# Swapping residues in a nanobody against HscB

The target is a co-chaperone HscB C-terminal oligomerisation domain-containing protein from Mesangiospermae.

Target sequence: MQLEGAHVDEEQTVSDPELLAEIMEIREAVEEVANPPALQQIQFQVKGSLDHWSKSFENAFKKRKFKEAITSIQRMTYYSRINEEIMRKL

Starting nanobody, numbered sequentially along the chain: QVQLVESGGGLVQPRGSLRLSCAASGFTFRKYKMSWYRQAPGKEREMVSTILRSGISYNYSDSVKGRFTISRDNAKNTVYLHMNSLKPEDTAVYYCNARSGSDSPWGQGTQVTVSS

All structures and binding effects here are computed, not measured.

## R30Y, S54K and I56Q

Q: Tighter or looser predicted binding after R30Y, S54K and I56Q?

A: Much looser, so the starting design remains the reference, the best so far. There, binder R30 forms a salt bridge with target E18, S54 rests against target E22, and I56 against target I26 and Q45. The mutant has no reliable pose. Losing a charge pair and a hydrophobic side chain may both matter.

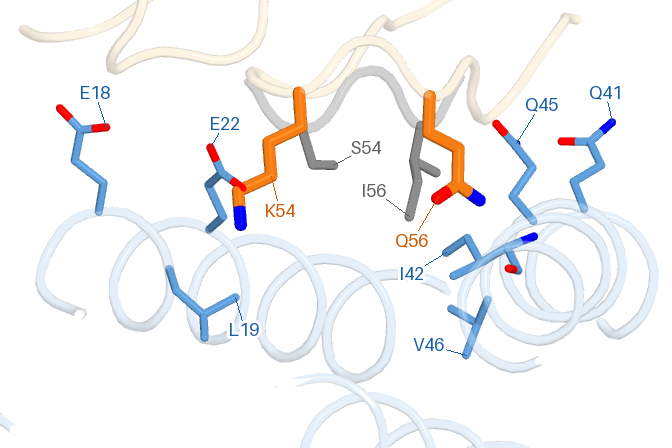
I56Q and S54K overlaid on the earlier pose near target E22 and Q45, with old side chains gray, new ones orange and target residues blue. The close-ups each come from a single predicted structure, whose polar contacts are dashed; the text counts only contacts that most of the models share.

## M34I, I56Y and S57N

Q: Could M34I, I56Y and S57N cost the binder some grip?

A: No, the predicted grip tightens, and this mutant becomes the reference. Binder Y56 keeps the contacts with target I26 and Q45, reaches V46, and hydrogen-bonds to S49 and the backbone of Q45 and V46. Binder N57 preserves serine's backbone hydrogen bond to target Q45, while position 34 makes no lasting contact either way. This mutant alone cannot show which swap helps.

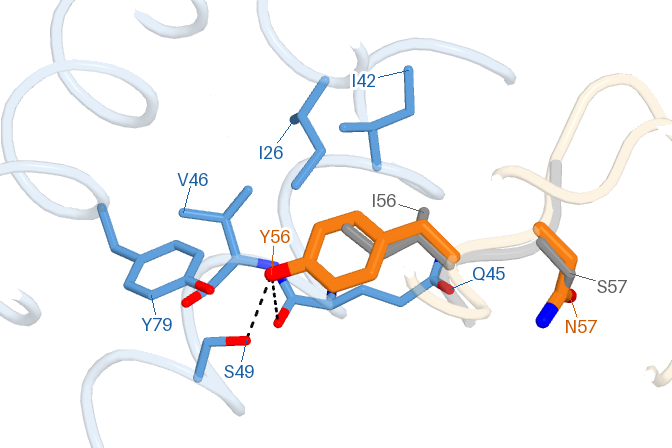
I56Y and S57N beside target I26, Q45, V46 and S49.

## L52H, N57D and N59D

Q: Do L52H, N57D and N59D reduce affinity?

A: Yes, predicted affinity falls sharply, and no dependable pose emerges. In the reference, binder L52 lies against target E25 and I26, while the backbones of N57 and N59 bond to target Q45 and Q41. Histidine may suit I26 poorly, and two added negative charges may be unwelcome on this acidic target.

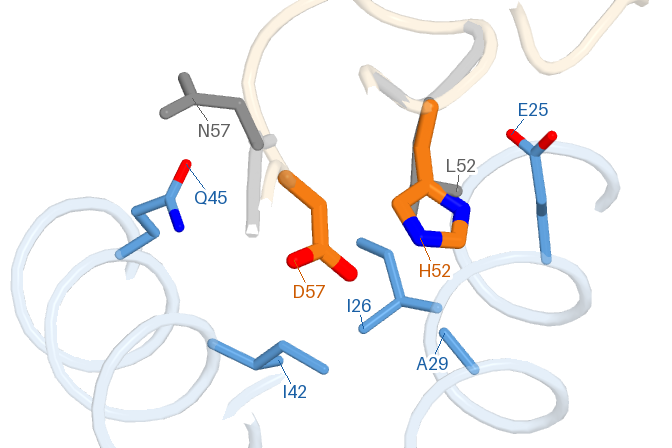
N57D and L52H overlaid on the earlier pose near target E25, I26 and Q45.

## Y58H

Q: I need a binder at least as good as the reference. Does Y58H clear that bar?

A: No, it is predicted to fall far short, with no convincing pose. Binder Y58 covers target A29, V33, Q41 and I42, a mostly hydrophobic patch. The smaller, more polar histidine ring probably covers it poorly.

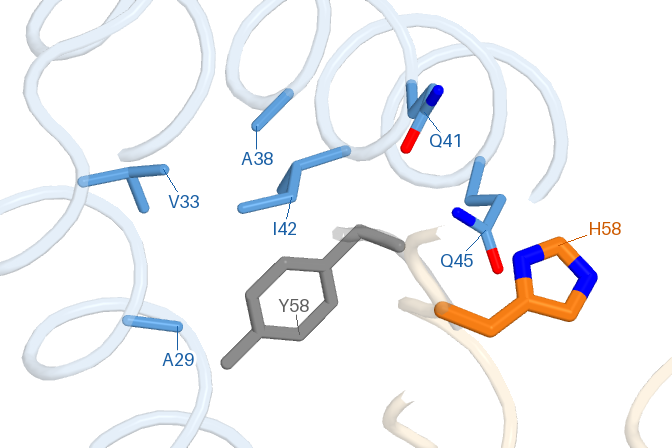
Y58H overlaid on the earlier pose near target A29, V33 and I42.

## N57I and N59L

Q: After N57I and N59L, how well should the nanobody bind?

A: Probably far less well. Binder I57 touches target I26, I42 and Q45, and L59 touches Q41, but both backbone hydrogen bonds disappear. Binder Y56 gains contacts, while L52 loses target I26, R53 loses E22 and Y58 loses A29. The loop seems to shift, and extra hydrophobic contact does not compensate.

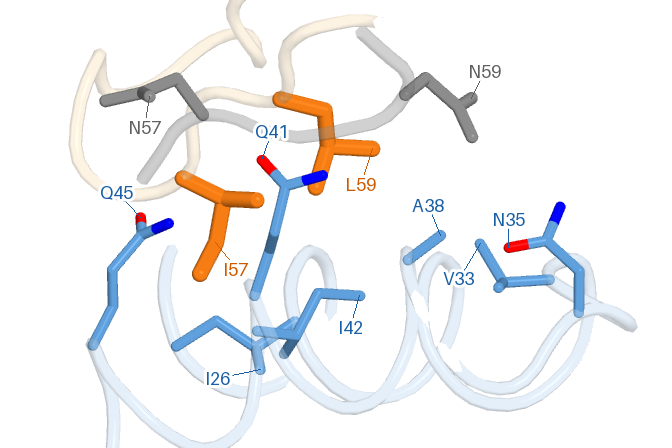
N57I and N59L beside target I26, Q41, I42 and Q45.

## R53N

Q: If the binder carried R53N, would binding get stronger?

A: No, it is predicted to stay about the same, and the reference keeps R53. Asparagine gives up the salt bridge to target E25 and the packing against E22 and E25, but retains the backbone hydrogen bond to E25. Binder S54 adds another to E25, and L52 reaches target A29, perhaps offsetting the loss.

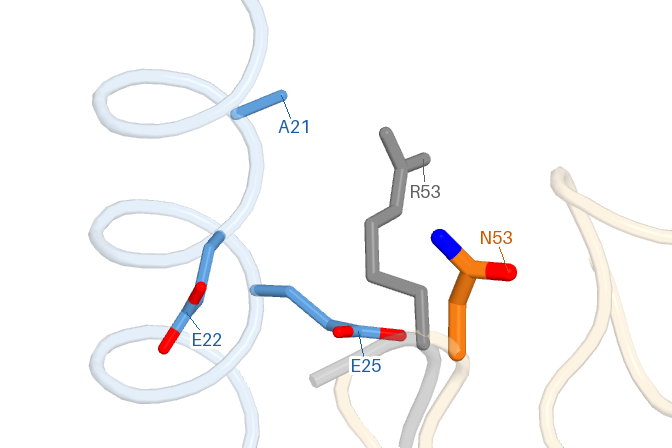
R53N beside target A21, E22 and E25.

## G55N, Y56L and Y58H

Q: Tighter or looser predicted binding after G55N, Y56L and Y58H?

A: Much looser, without a trustworthy pose. Binder G55 only grazes target Q45 in the reference, and leucine cannot make the side-chain hydrogen bonds of Y56. Since Y58H is very damaging alone, we learn little about the other swaps.

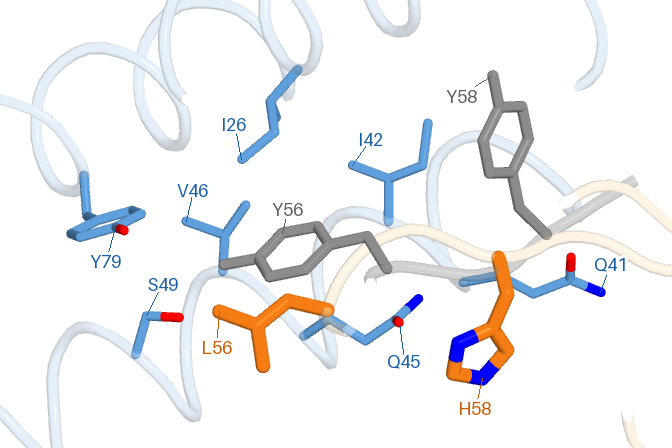
Y56L and Y58H overlaid on the earlier pose near target I26, I42 and Q45.

## N59G and S104N

Q: Could N59G and S104N weaken the binder's grip?

A: No, the modelled grip tightens, and both swaps enter the reference. Binder G59 keeps the backbone hydrogen bond to target Q41, and Y58 now also reaches target A38. Position 104, in CDR3, has no stable contact before or after. Removing the side chain at 59 may let Y58 settle closer, though neither swap is tested alone.

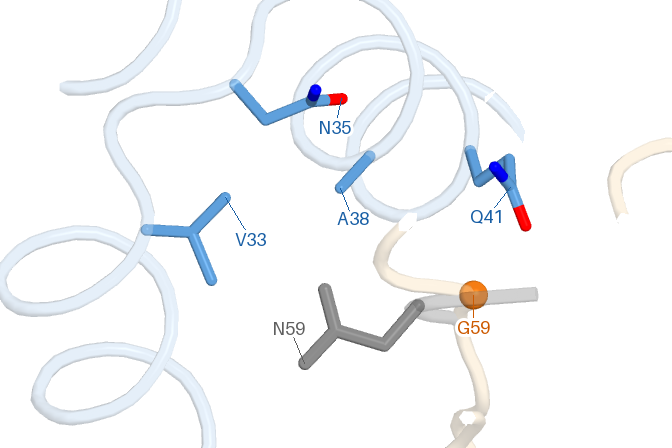
N59G beside target V33, N35, A38 and Q41.

## Y58T

Q: Does Y58T reduce affinity?

A: Yes, computed affinity drops steeply, and the pose becomes uncertain. Binder Y58 spans target A29, V33, A38, Q41 and I42. Threonine is probably too short to replace that broad aromatic surface.

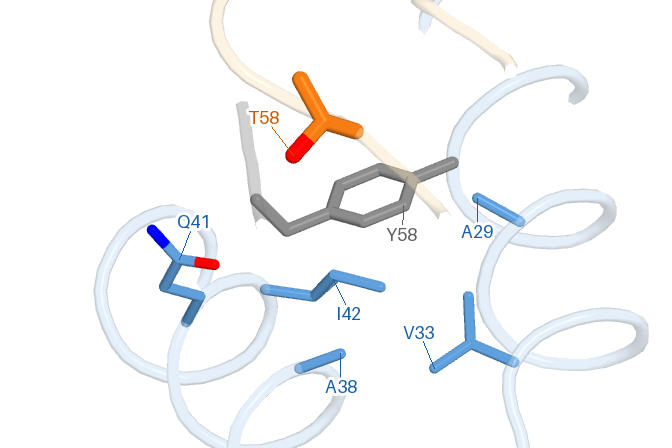
Y58T beside target A29, V33, A38, Q41 and I42.

## G55T and Y56H

Q: I need to at least match the reference. Do G55T and Y56H manage that?

A: No, the prediction falls far short and offers no reliable pose. Histidine may fit less well than binder Y56 against hydrophobic target I26 and V46. Threonine may also restrict a loop shape that binder G55, at the edge of target Q45, permits. The two effects cannot be separated.

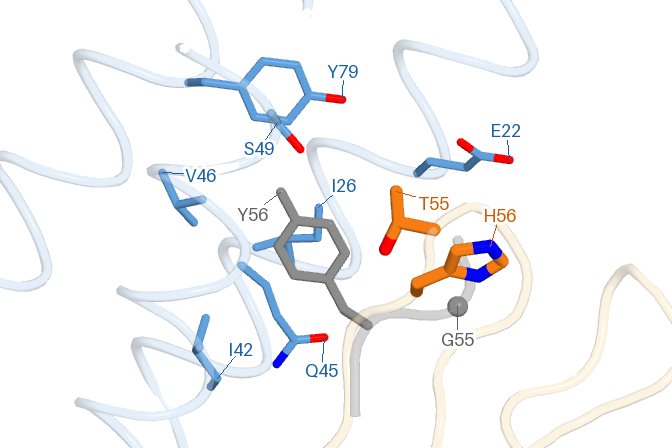
Y56H and G55T overlaid on the earlier pose near target I26, Q45 and V46.

## G59L

Q: After G59L, how well should the nanobody bind?

A: Probably much less well, and its placement is uncertain. Binder G59 holds target Q41 through its backbone, so a bulky side chain may crowd that bond. The bond also disappears in the earlier mutant carrying L59.

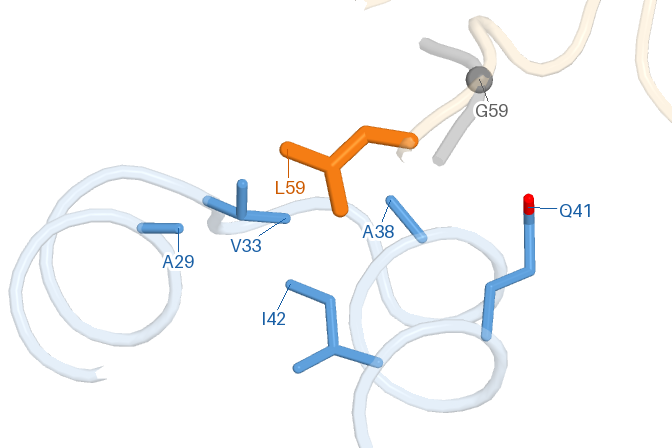
G59L overlaid on the earlier pose near target V33, A38 and Q41.

## R53K, N57L and Y58F

Q: With R53K, N57L and Y58F, would binding get stronger?

A: No, it is predicted to weaken greatly, leaving no credible pose. Lysine keeps the charge that pairs binder R53 with target E25. Leucine makes binder position 57 hydrophobic beside target Q45, and phenylalanine removes the hydroxyl of binder Y58. Since even R53N is tolerated, the latter two are likelier causes.

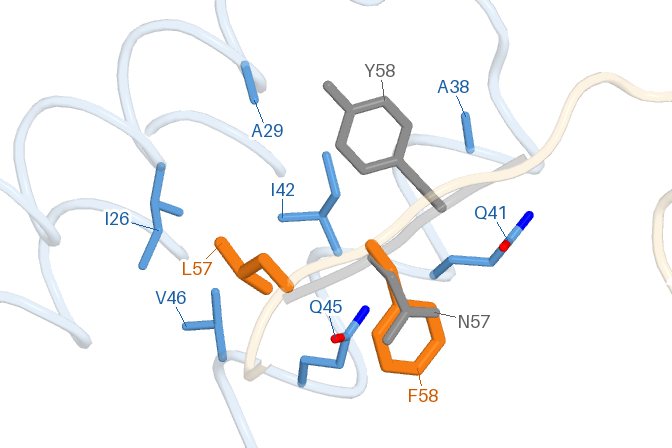
Y58F and N57L overlaid on the earlier pose near target Q41, I42 and Q45.

## L52D and Y58W

Q: Tighter or looser predicted binding after L52D and Y58W?

A: Far looser, with no settled pose. Aspartate puts a negative charge where binder L52 meets acidic E25 and hydrophobic I26 on the target. Tryptophan may be too large for the patch under binder Y58. Either could be responsible.

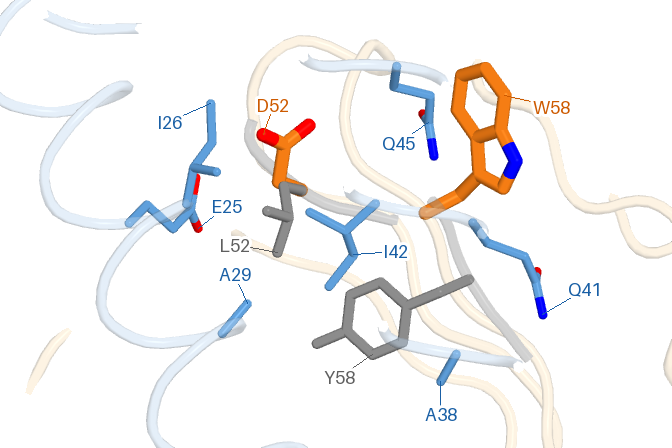
Y58W and L52D overlaid on the earlier pose near target E25, I26 and I42.

## S54D

Q: Could S54D cost the binder some grip?

A: Yes, the predicted grip loosens greatly, and no dependable pose remains. Binder S54 sits against target E22, so repulsion between aspartate and glutamate is a likely explanation.

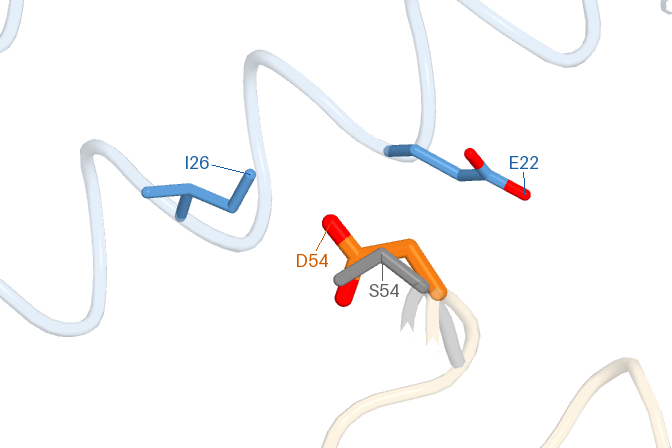
S54D overlaid on the earlier pose near target E22 and I26.

## S54E and Y58F

Q: Do S54E and Y58F reduce affinity?

A: Yes, modelled affinity falls sharply. Binder E54 keeps serine's contact with target E22 and reaches I26, but brings its negative charge close to E25. Binder F58 retains target A29, V33 and I42 while losing A38 and Q41. Repulsion would fit the S54D result, though reduced coverage may contribute.

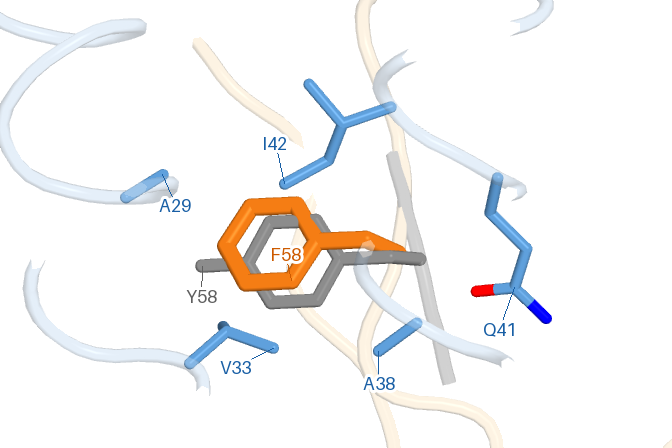
Y58F beside target A29, V33, A38, Q41 and I42.

## Y56I

Q: I need a binder at least as good as the reference. Does Y56I clear that bar?

A: Yes, it is predicted to surpass it, and the swap is kept. Binder I56, the starting residue, keeps target I26 and Q45 and gains I42, giving up V46 and tyrosine's hydrogen bonds to Q45 and S49. Binder N57 adds a hydrogen bond to target Q45, and R30 regains its salt bridge with target E18. A compact hydrophobic fit seems worth more here than tyrosine's bonds, which suggests the earlier gain came from S57N or M34I.

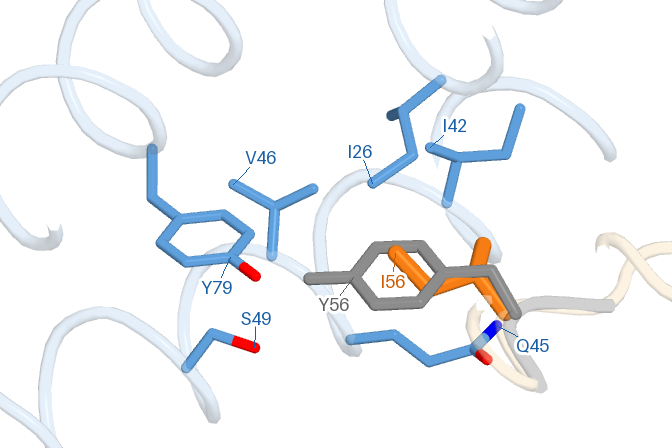
Y56I beside target I26, I42, Q45, V46 and S49.

## The final design

The best design carries M34I, S57N, N59G and S104N. It has a confidently modelled interface and is predicted to bind far better than the start.

Final sequence: QVQLVESGGGLVQPRGSLRLSCAASGFTFRKYKISWYRQAPGKEREMVSTILRSGINYGYSDSVKGRFTISRDNAKNTVYLHMNSLKPEDTAVYYCNARSGSDNPWGQGTQVTVSS

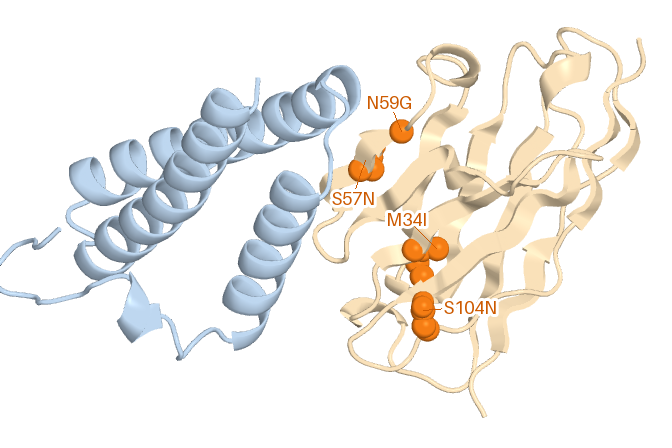
The final complex, with the target pale blue, the binder pale orange and side chains that differ from the start as orange spheres.

## What this target wants

The predictions favor an interface carried by the binder's CDR2, against a mostly helical target surface. They prefer Y58 over target A29, V33, A38, Q41 and I42, and I56 against target I26, I42 and Q45. Hydrophobic L52 covers target I26 and A29, although it is never swapped alone.

Around this core, they favor hydrogen bonds: polar N57 to target Q45, and the backbone of tiny G59 to target Q41. Binder position 53 accepts arginine or asparagine, both bonding to target E25 through the backbone, and small, neutral S54 suits target E22. In CDR1, binder R30 and K33 pair with target E18 and E32, though their individual value is untested.

The predictions argue against negative charge near target E22 and E25, smaller polar replacements for binder Y58, and leucine at binder position 59. Hydrophobic residues at 57 and side chains at 55 also warrant caution, although they appear only alongside other swaps.